Researcher: The target is a DUF5678 domain-containing protein from unclassified Candidatus Altiarchaeales, possibly just one domain of it: METGEILKKDSEWLSENMAKLQESYEGKWIAIVNKKIIAFGKNFGEAFDLAKKKFPNINPLIDYVPKKEALIL

The starting binder is a nanobody: QVQLVESGGGLVQAGGSLRLSCAASGFTVRSINMYWYRQAPGKEREWVAAIVRNSGFAEYADSVKGRFTISRDNAKNTVYLQMNSLKPEDTAVYYCYVNRYYVYWGQGTQVTVSA

The predicted pose of the binder on its target:
């Protein structure tokens, strides 16, 4: 399994797509595998647990999607 | 090469405080989300706290909320976990963790809270 290559690609995808993700997921934690949102939650633990349930052998990329108002800081 | 080195663990009486450190090398702690996990004997690792990249926004597991504080010192490239009002159920090995580009876990630092 090439977990490191998946995380690198997903990290780049996340950087390129954050503005679009804010339209649907602002204020939430998201879990990404292979450029797909496979889980989300109100906190890190919820998003992580749901993602590990779906893909127990893969380490998902987890990130917080900031609210658009918070990005100005 | 990425490294995460935890320190600051030890034996403390219930109600006491400890500050854990996670010294990072190979990346800048400001630029990625940093997490603390812990693993109690016979249990799976559980998430404790997160600090969000490029901000001071932090989140905590319900079991530690109000007692633990995660923080980041960019000049020292170090993340801290301030643990106050410690309880025996906080006894665990504490790990810092990142999962940007690659998964890295520190070696862990033991925290033991006596009654």
């Amino acid at each position: 399994m090439e977990t490191g290559e998946i995380l690198k690609k997903d990290s780049e995808w996340l950087s390129e797509n954050m503005a679009k993700l804010q339209e649907s997921y602002e204020g939430k934690w998201i879990a990404i595998v292979n450029k797909k949102i496979i889980a989300f939650g109100k906190n890190f633990g919820e998003a992580f647990d749901l993602a590990k349930k779906k893909f127990p052998n893969i380490n998902p990329l987890i990130d917080y999607v900031p609210k658009k108002e918070a990005l100005i800081l | 090469q990425v490294q995460l080195v935890e320190s600051g663990g030890g034996l403390v009486q219930a109600g006491g405080s400890l500050r854990l450190s996670c010294a990072a090398s190979g990346f800048t702690v400001r630029s990625i989300n940093m997490y603390w996990y812990r693993q109690a004997p016979g249990k799976e690792r559980e998430w404790v706290a997160a600090i969000v990249r490029n901000s001071g926004f932090a989140e905590y597991a319900d079991s530690v909320k109000g007692r633990f504080t995660i923080s980041r010192d960019n000049a020292k490239n170090t993340v801290y976990l301030q643990m106050n009002s410690l309880k025996p159920e906080d006894t665990a090995v504490y790990y810092c963790y990142v999962n940007r580009y690659y998964v890295y876990w520190g070696q862990g630092t033991q925290v033991t809270v006596s009654a």

How does it sit?

Modeller: Every structure and outcome here is computed, and none is measured. Numbering runs sequentially along each chain, without an antibody scheme.

The binder gathers around the target's aromatic side chains. Its Tyr35, Tyr37 and Trp47 surround target Phe44, its Ala50, Val52 and Glu59 meet target Trp29, and its Phe57 rests on target Tyr64. Binder Asn33 and Arg53 make polar contacts with target Asp63, while CDR3 reaches target Lys8, Ser11, Asn59 and Pro60.

Researcher: The first step changes binder tyrosine 35 to leucine and arginine 100 to alanine. Tyr35, in CDR1, lies against target Trp29 and Phe44 and hydrogen-bonds to the Ile62 backbone. Arg100, in CDR3, grazes target Ser11 and Ser15. What happens?

Modeller: The modelled interface improves, making this the parent sequence for further edits. Leu35 keeps only the Phe44 contact, and Ala100 brushes target Leu7, Ser11 and Leu61. Binder Asn33 now meets target Trp29, and binder Tyr97 meets target Phe44 and Phe48. Trimming bulk may let these neighbours settle, though neither edit can be credited alone.

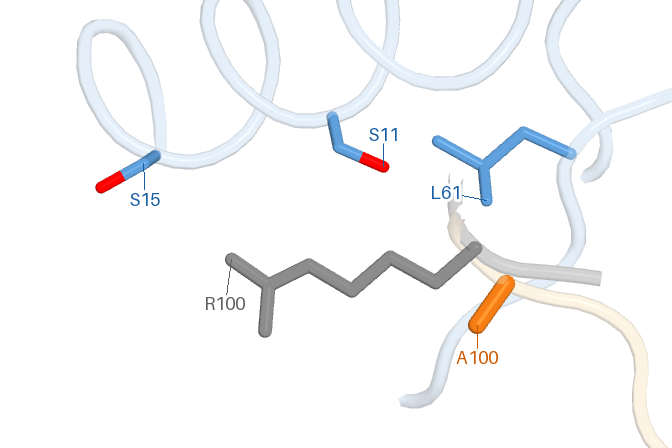
Arginine 100 to alanine, with the old side chain gray, the new one orange, and target Ser11, Ser15 and Leu61 blue. The close-ups each come from a single predicted structure, whose polar contacts are dashed; the discussion ignores those that don't recur across predictions.

Researcher: What about tyrosine 101 to arginine and valine 103 to glutamine in CDR3? Tyr101 leans on target Lys8 and Ser11, and Val103 on target Asn59.

Modeller: Predicted affinity increases, and both edits are kept. Gln103 contacts target Leu7 and Asn59 and hydrogen-bonds to the backbone of Asn59 and Pro60, which valine's side chain cannot do. That may offset placing Arg101 near the like charge of target Lys8.

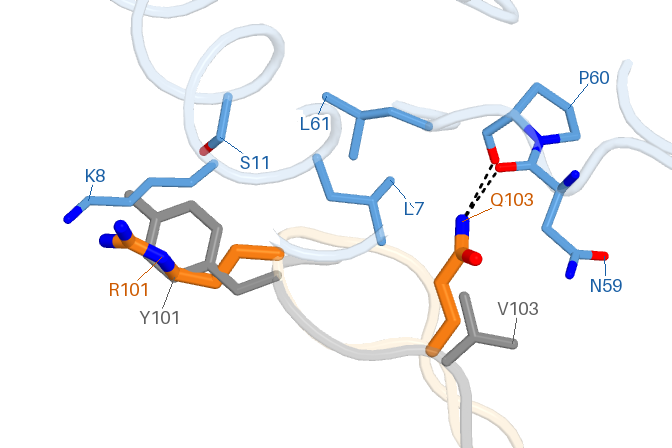
Valine 103 to glutamine and tyrosine 101 to arginine, with target Leu7, Lys8, Asn59 and Pro60.

Researcher: Next come glutamate 59 to alanine and glutamine 103 to serine. Glu59, in CDR2, hydrogen-bonds to target Trp29 and touches Asn43, while Gln103 holds the loop backbone just described.

Modeller: This scores far below the parent sequence and is dropped. Ala59 has no stable contact, and Ser103 only skims target Asn59. Binder Asn33 also loses target Trp29, and binder Tyr97 loses target Phe48. The shorter side chains probably cannot reach the former hydrogen-bond partners.

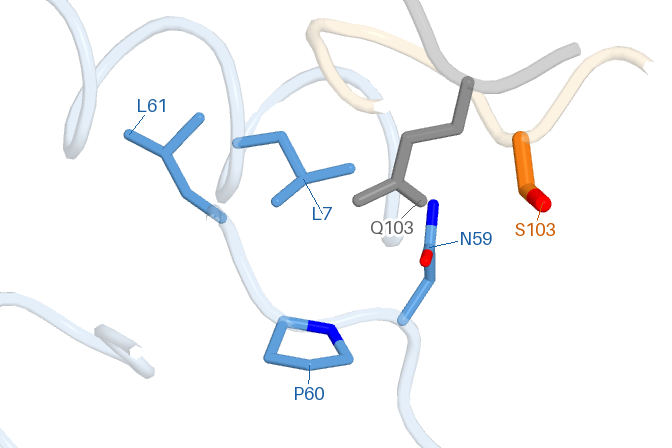
Glutamine 103 to serine, with target Leu7, Asn59 and Pro60.

Researcher: And leucine 35 to valine with alanine 50 to isoleucine? Leu35 sits against target Phe44, and Ala50, in CDR2, against target Trp29.

Modeller: The modelled interface deteriorates sharply, so the parent sequence stands. Both contacts survive, and Ile50 even reaches Phe44, so lost contacts are no explanation. Side chains that branch near the backbone may fit poorly against these rings.

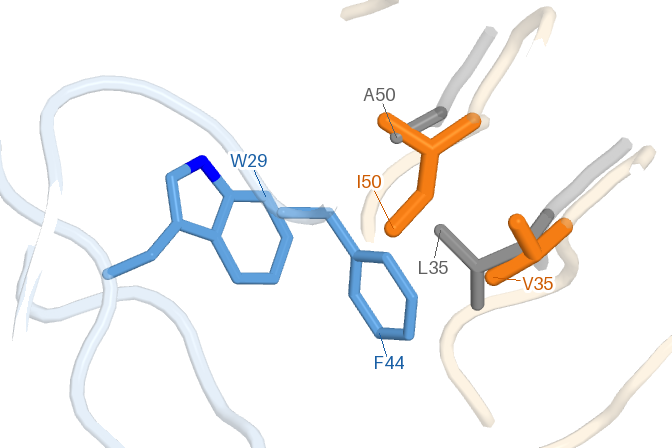
Alanine 50 to isoleucine and leucine 35 to valine, with target Trp29 and Phe44.

Researcher: Take glutamate 59 to tryptophan and arginine 101 to tryptophan. Glu59 has its hydrogen bond to target Trp29, and Arg101 lies near target Lys8.

Modeller: The pair is inferior by the score and is not kept. Trp59 spreads over target Trp29, Lys42, Asn43 and Tyr64, and Trp101 over target Leu7 and Lys8. The hydrogen bond is gone, however, and broader contact may not repay its loss.

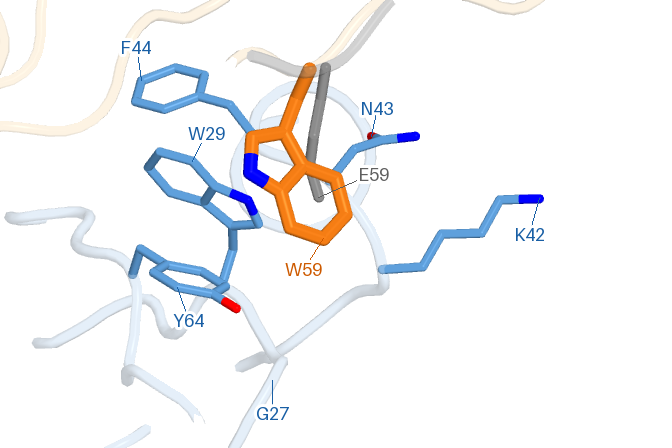
Glutamate 59 to tryptophan, with target Trp29, Lys42, Asn43 and Tyr64.

Researcher: How do alanine 100 to methionine and arginine 101 to aspartate fare? Ala100 lightly touches target Leu7 and Leu61, and Arg101 is still beside target Lys8.

Modeller: They are predicted to be very damaging and are discarded. Met100 grazes target Leu7, and Asp101 grazes target Thr3, Gly4 and Leu7 without pairing with Lys8. Binder Asn99 loses target Phe44 and its bond to the Ile62 backbone, and binder Tyr97 loses target Phe48, suggesting that CDR3 is unsettled.

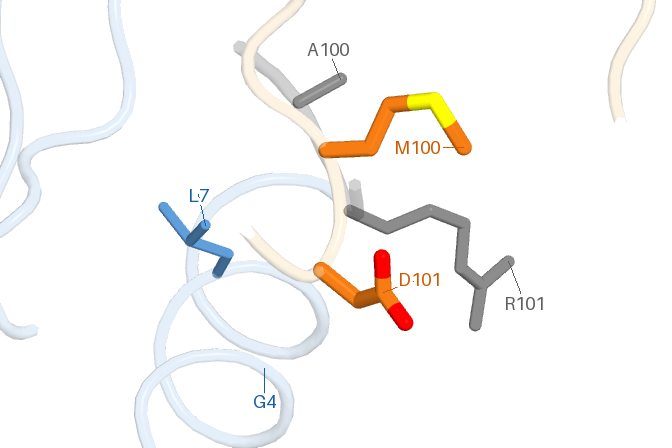
Arginine 101 to aspartate and alanine 100 to methionine near target Gly4 and Leu7, with the old binder laid onto the new pose.

Researcher: The next step changes alanine 58 to threonine in CDR2 and tyrosine 102 to phenylalanine in CDR3. Neither old residue has a lasting target contact.

Modeller: This scores above the parent sequence and replaces it. Thr58 still makes no stable contact, and Phe102 just reaches target Leu7. The contacts do not explain the gain; an effect on loop shape is possible.

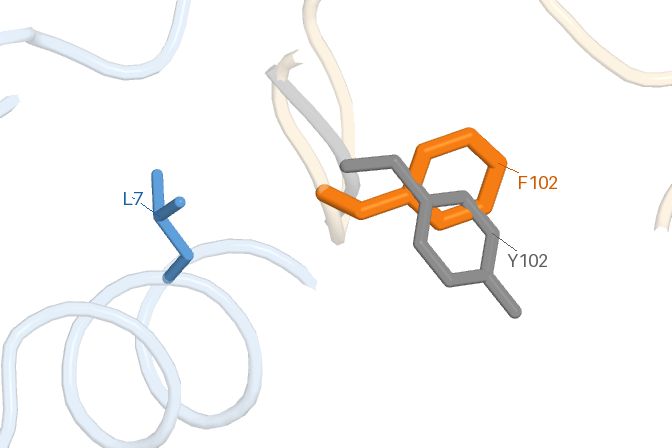
Tyrosine 102 to phenylalanine, with target Leu7.

Researcher: What follows from arginine 53 to asparagine and phenylalanine 102 to methionine? Arg53, in CDR2, forms a salt bridge with target Asp63, and Phe102 brushes target Leu7.

Modeller: Predicted affinity decreases greatly, and neither edit stays. The binder cannot be placed reliably, so its contacts are unknown. Losing the salt bridge is a plausible cause, since asparagine is short and neutral.

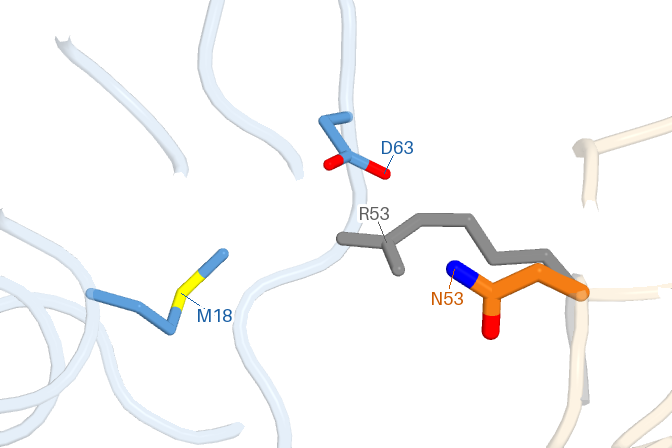
Arginine 53 to asparagine, laid onto the earlier pose, with target Met18 and Asp63.

Researcher: And arginine 53 to glutamine with asparagine 99 to proline? Arg53 pairs with target Asp63. Asn99, in CDR3, nestles against target Phe44, Leu61 and Ile62 and hydrogen-bonds to the backbone of Pro60 and Ile62.

Modeller: The variant is far inferior by the score and is set aside. No dependable binding arrangement emerges. Glutamine lacks the charge and proline cannot donate hydrogen bonds, so either edit could be responsible.

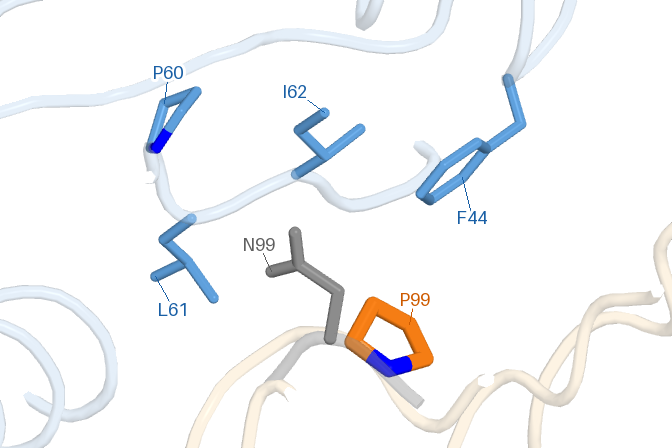
Asparagine 99 to proline, laid onto the earlier pose, with target Phe44, Pro60, Leu61 and Ile62.

Researcher: Consider leucine 35 to aspartate and alanine 100 to methionine. Leu35 rests on target Phe44, while Ala100 skims target Leu7 and Leu61.

Modeller: That scores far below the parent sequence, which is retained. The binder's position is uncertain. Burying a charge against a phenylalanine ring is probably costly, though methionine may contribute too.

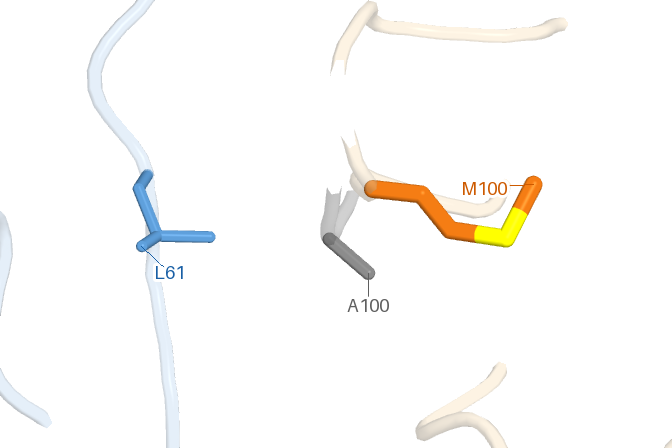
Alanine 100 to methionine, laid onto the earlier pose, with target Leu61.

Researcher: What of arginine 101 to asparagine and phenylalanine 102 to valine? In this parent sequence, Arg101 grazes target Gly4, Leu7, Lys8 and Ser11, and Phe102 grazes Leu7.

Modeller: The modelled interface deteriorates, and the edits are dropped. Asn101 lightly touches target Leu7, Lys8 and Leu61, and Val102 remains near Leu7. Such faint contacts offer no clear reason.

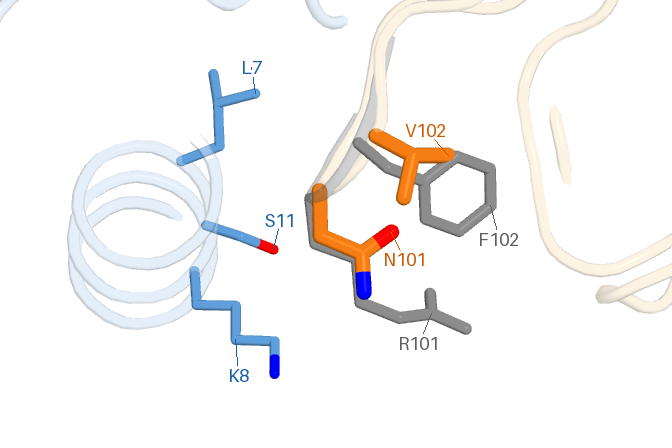
Arginine 101 to asparagine and phenylalanine 102 to valine, with target Leu7, Lys8 and Ser11.

Researcher: Another step makes asparagine 33 to leucine and asparagine 99 to aspartate. Asn33, in CDR1, touches target Trp29 and hydrogen-bonds to Asp63, while Asn99 bonds to the backbone of target Pro60 and Ile62.

Modeller: Together they are predicted to be severely damaging, so neither is adopted. The binder shifts: Leu33 lies on target Trp29, Phe44 and Ile62, and Asp99 only brushes target Leu7 and Leu61. Binder Val2, Ile32 and Arg53 gain target Thr3, Leu7 and Leu14, respectively, but binder Tyr37 and Tyr97 leave target Phe44, and binder Trp47 leaves target Asn43. The amides' hydrogen bonds probably help hold the binder in register.

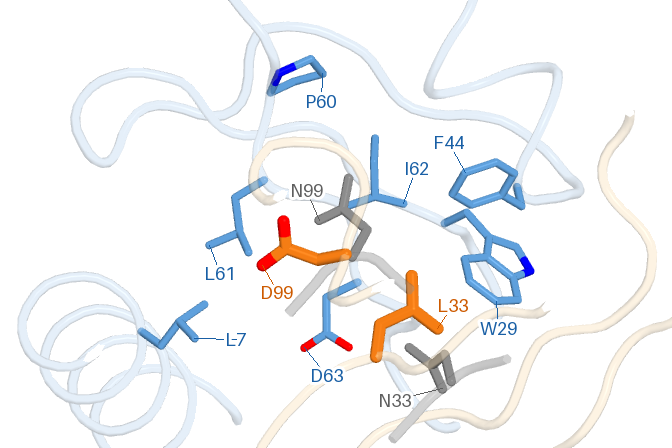
Asparagine 33 to leucine and asparagine 99 to aspartate, with target Trp29, Phe44, Ile62 and Asp63.

Researcher: How about leucine 35 to tyrosine, the starting residue, with valine 52 to threonine? Leu35 contacts target Phe44, and Val52, in CDR2, contacts target Trp29 and Tyr64.

Modeller: Predicted affinity decreases steeply, leaving the parent sequence unchanged. Tyr35 meets target Trp29 and Phe44 without its original backbone bond, while binder Asn33 loses Trp29 and binder Asn99 loses Phe44. Thr52 keeps valine's partners. Tyrosine may crowd its neighbours, and threonine's hydroxyl may suit the aromatic patch poorly.

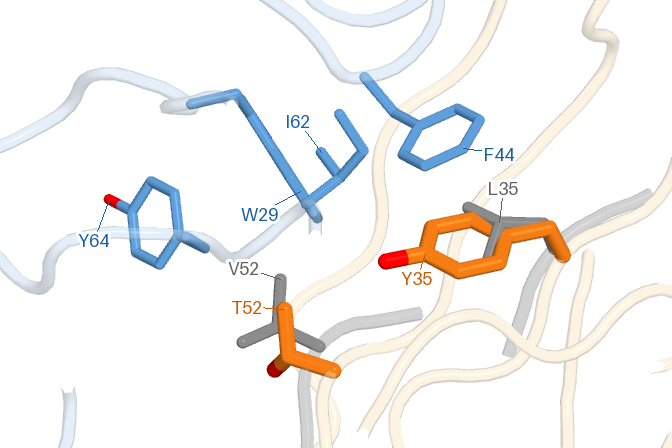
Valine 52 to threonine and leucine 35 to tyrosine, with target Trp29, Phe44, Ile62 and Tyr64.

Researcher: Next are tyrosine 97 to histidine and arginine 101 to lysine. Tyr97, in CDR3, lies against target Phe44 and Phe48, and Arg101 skims the target helix around Lys8.

Modeller: The result scores below the parent sequence and is not carried forward. His97 hardly reaches Phe44, while Lys101 keeps arginine's light contacts and adds target Leu61. The smaller, more polar ring probably covers the phenylalanines less well, although its effect is not isolated.

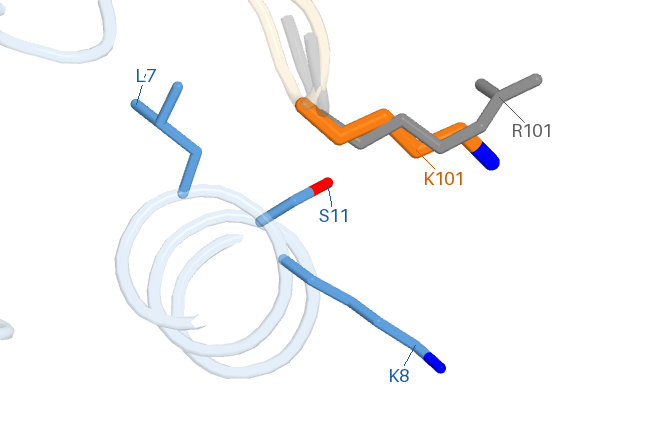
Arginine 101 to lysine, with target Leu7, Lys8 and Ser11.

Researcher: And arginine 101 to glutamine with glutamine 103 to arginine? Arg101 grazes that same helix, while Gln103 touches target Leu7 and bonds to the backbone of Asn59 and Pro60.

Modeller: By the score this is far inferior, and it is discarded. Yet Arg103 preserves glutamine's contacts, and Gln101 still brushes target Gly4, Leu7 and Ser11. Binder Tyr97 loses target Phe48, which may matter, but the contacts explain little of so large a drop.

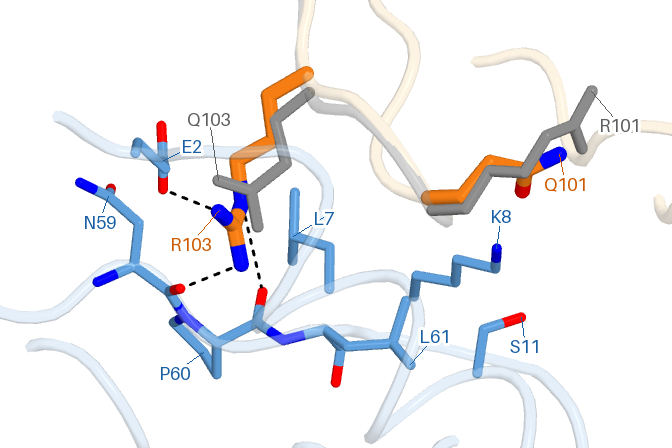
Glutamine 103 to arginine and arginine 101 to glutamine, with target Leu7, Lys8, Asn59 and Pro60.

Researcher: What happens with glutamate 59 to tyrosine and tyrosine 97 to isoleucine? Glu59 touches target Trp29 and Asn43, hydrogen-bonding to the former, and Tyr97 covers target Phe44 and Phe48.

Modeller: The pair is predicted to be highly damaging and is not kept. There is no trustworthy placement from which to read contacts. Removing both a carboxylate that accepts a hydrogen bond and a ring that covers the phenylalanines is a likely cause.

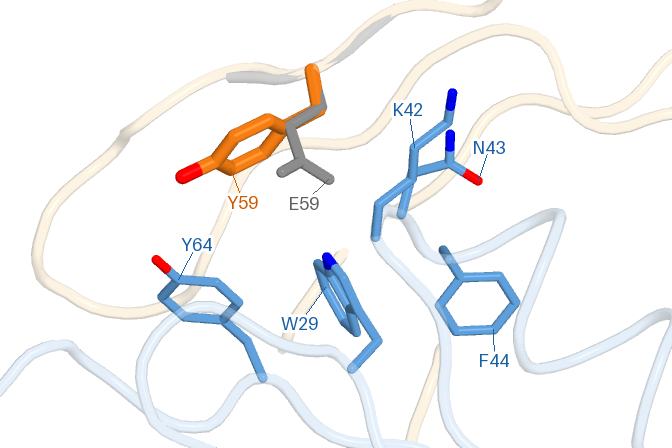
Glutamate 59 to tyrosine, laid onto the earlier pose, with target Trp29, Asn43 and Tyr64.

Researcher: Which design is best overall?

Modeller: The one carrying Leu35, Thr58, Ala100, Arg101, Phe102 and Gln103. It scores far above the start, and its interface is predicted with confidence: QVQLVESGGGLVQAGGSLRLSCAASGFTVRSINMLWYRQAPGKEREWVAAIVRNSGFTEYADSVKGRFTISRDNAKNTVYLQMNSLKPEDTAVYYCYVNARFQYWGQGTQVTVSA

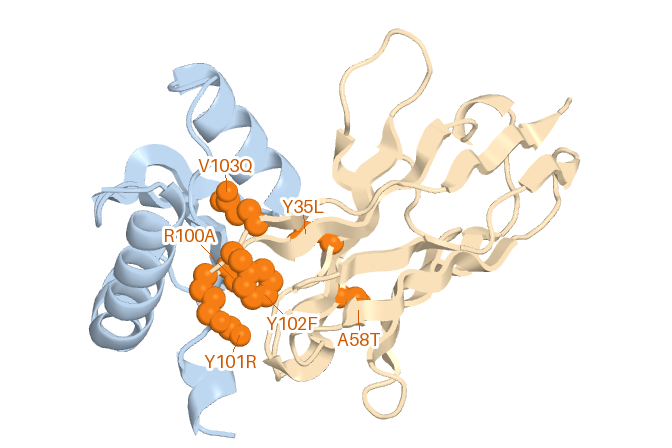
The whole final complex, with the target pale blue, the binder pale orange and side chains that differ from the start as orange spheres.

Researcher: So what does this target want from a binder?

Modeller: The predictions favor closely fitted cover for its aromatic residues: binder Leu35, Tyr37, Trp47 and Tyr97 around target Phe44 and Phe48, and small, nonpolar Ala50 and Val52, along with Phe57, on the patch formed by target Trp29 and Tyr64.

They also favor specific polar partners: binder Asn33 and positively charged Arg53 for target Asp63, binder Glu59 as an acceptor for target Trp29, and the amides of binder Asn99 and Gln103 for the target backbone from Asn59 to Ile62. At the rim, binder Ala100, Arg101 and Phe102 are preferred despite their faint contacts.

Because the edits come in pairs, each single preference is an inference. Still, the predictions argue against removing those polar partners, putting charge, hydroxyls or ill-fitting bulk at binder positions 35, 50 and 52, shrinking the ring of binder Tyr97, or trading a hydrogen bond for broader contact.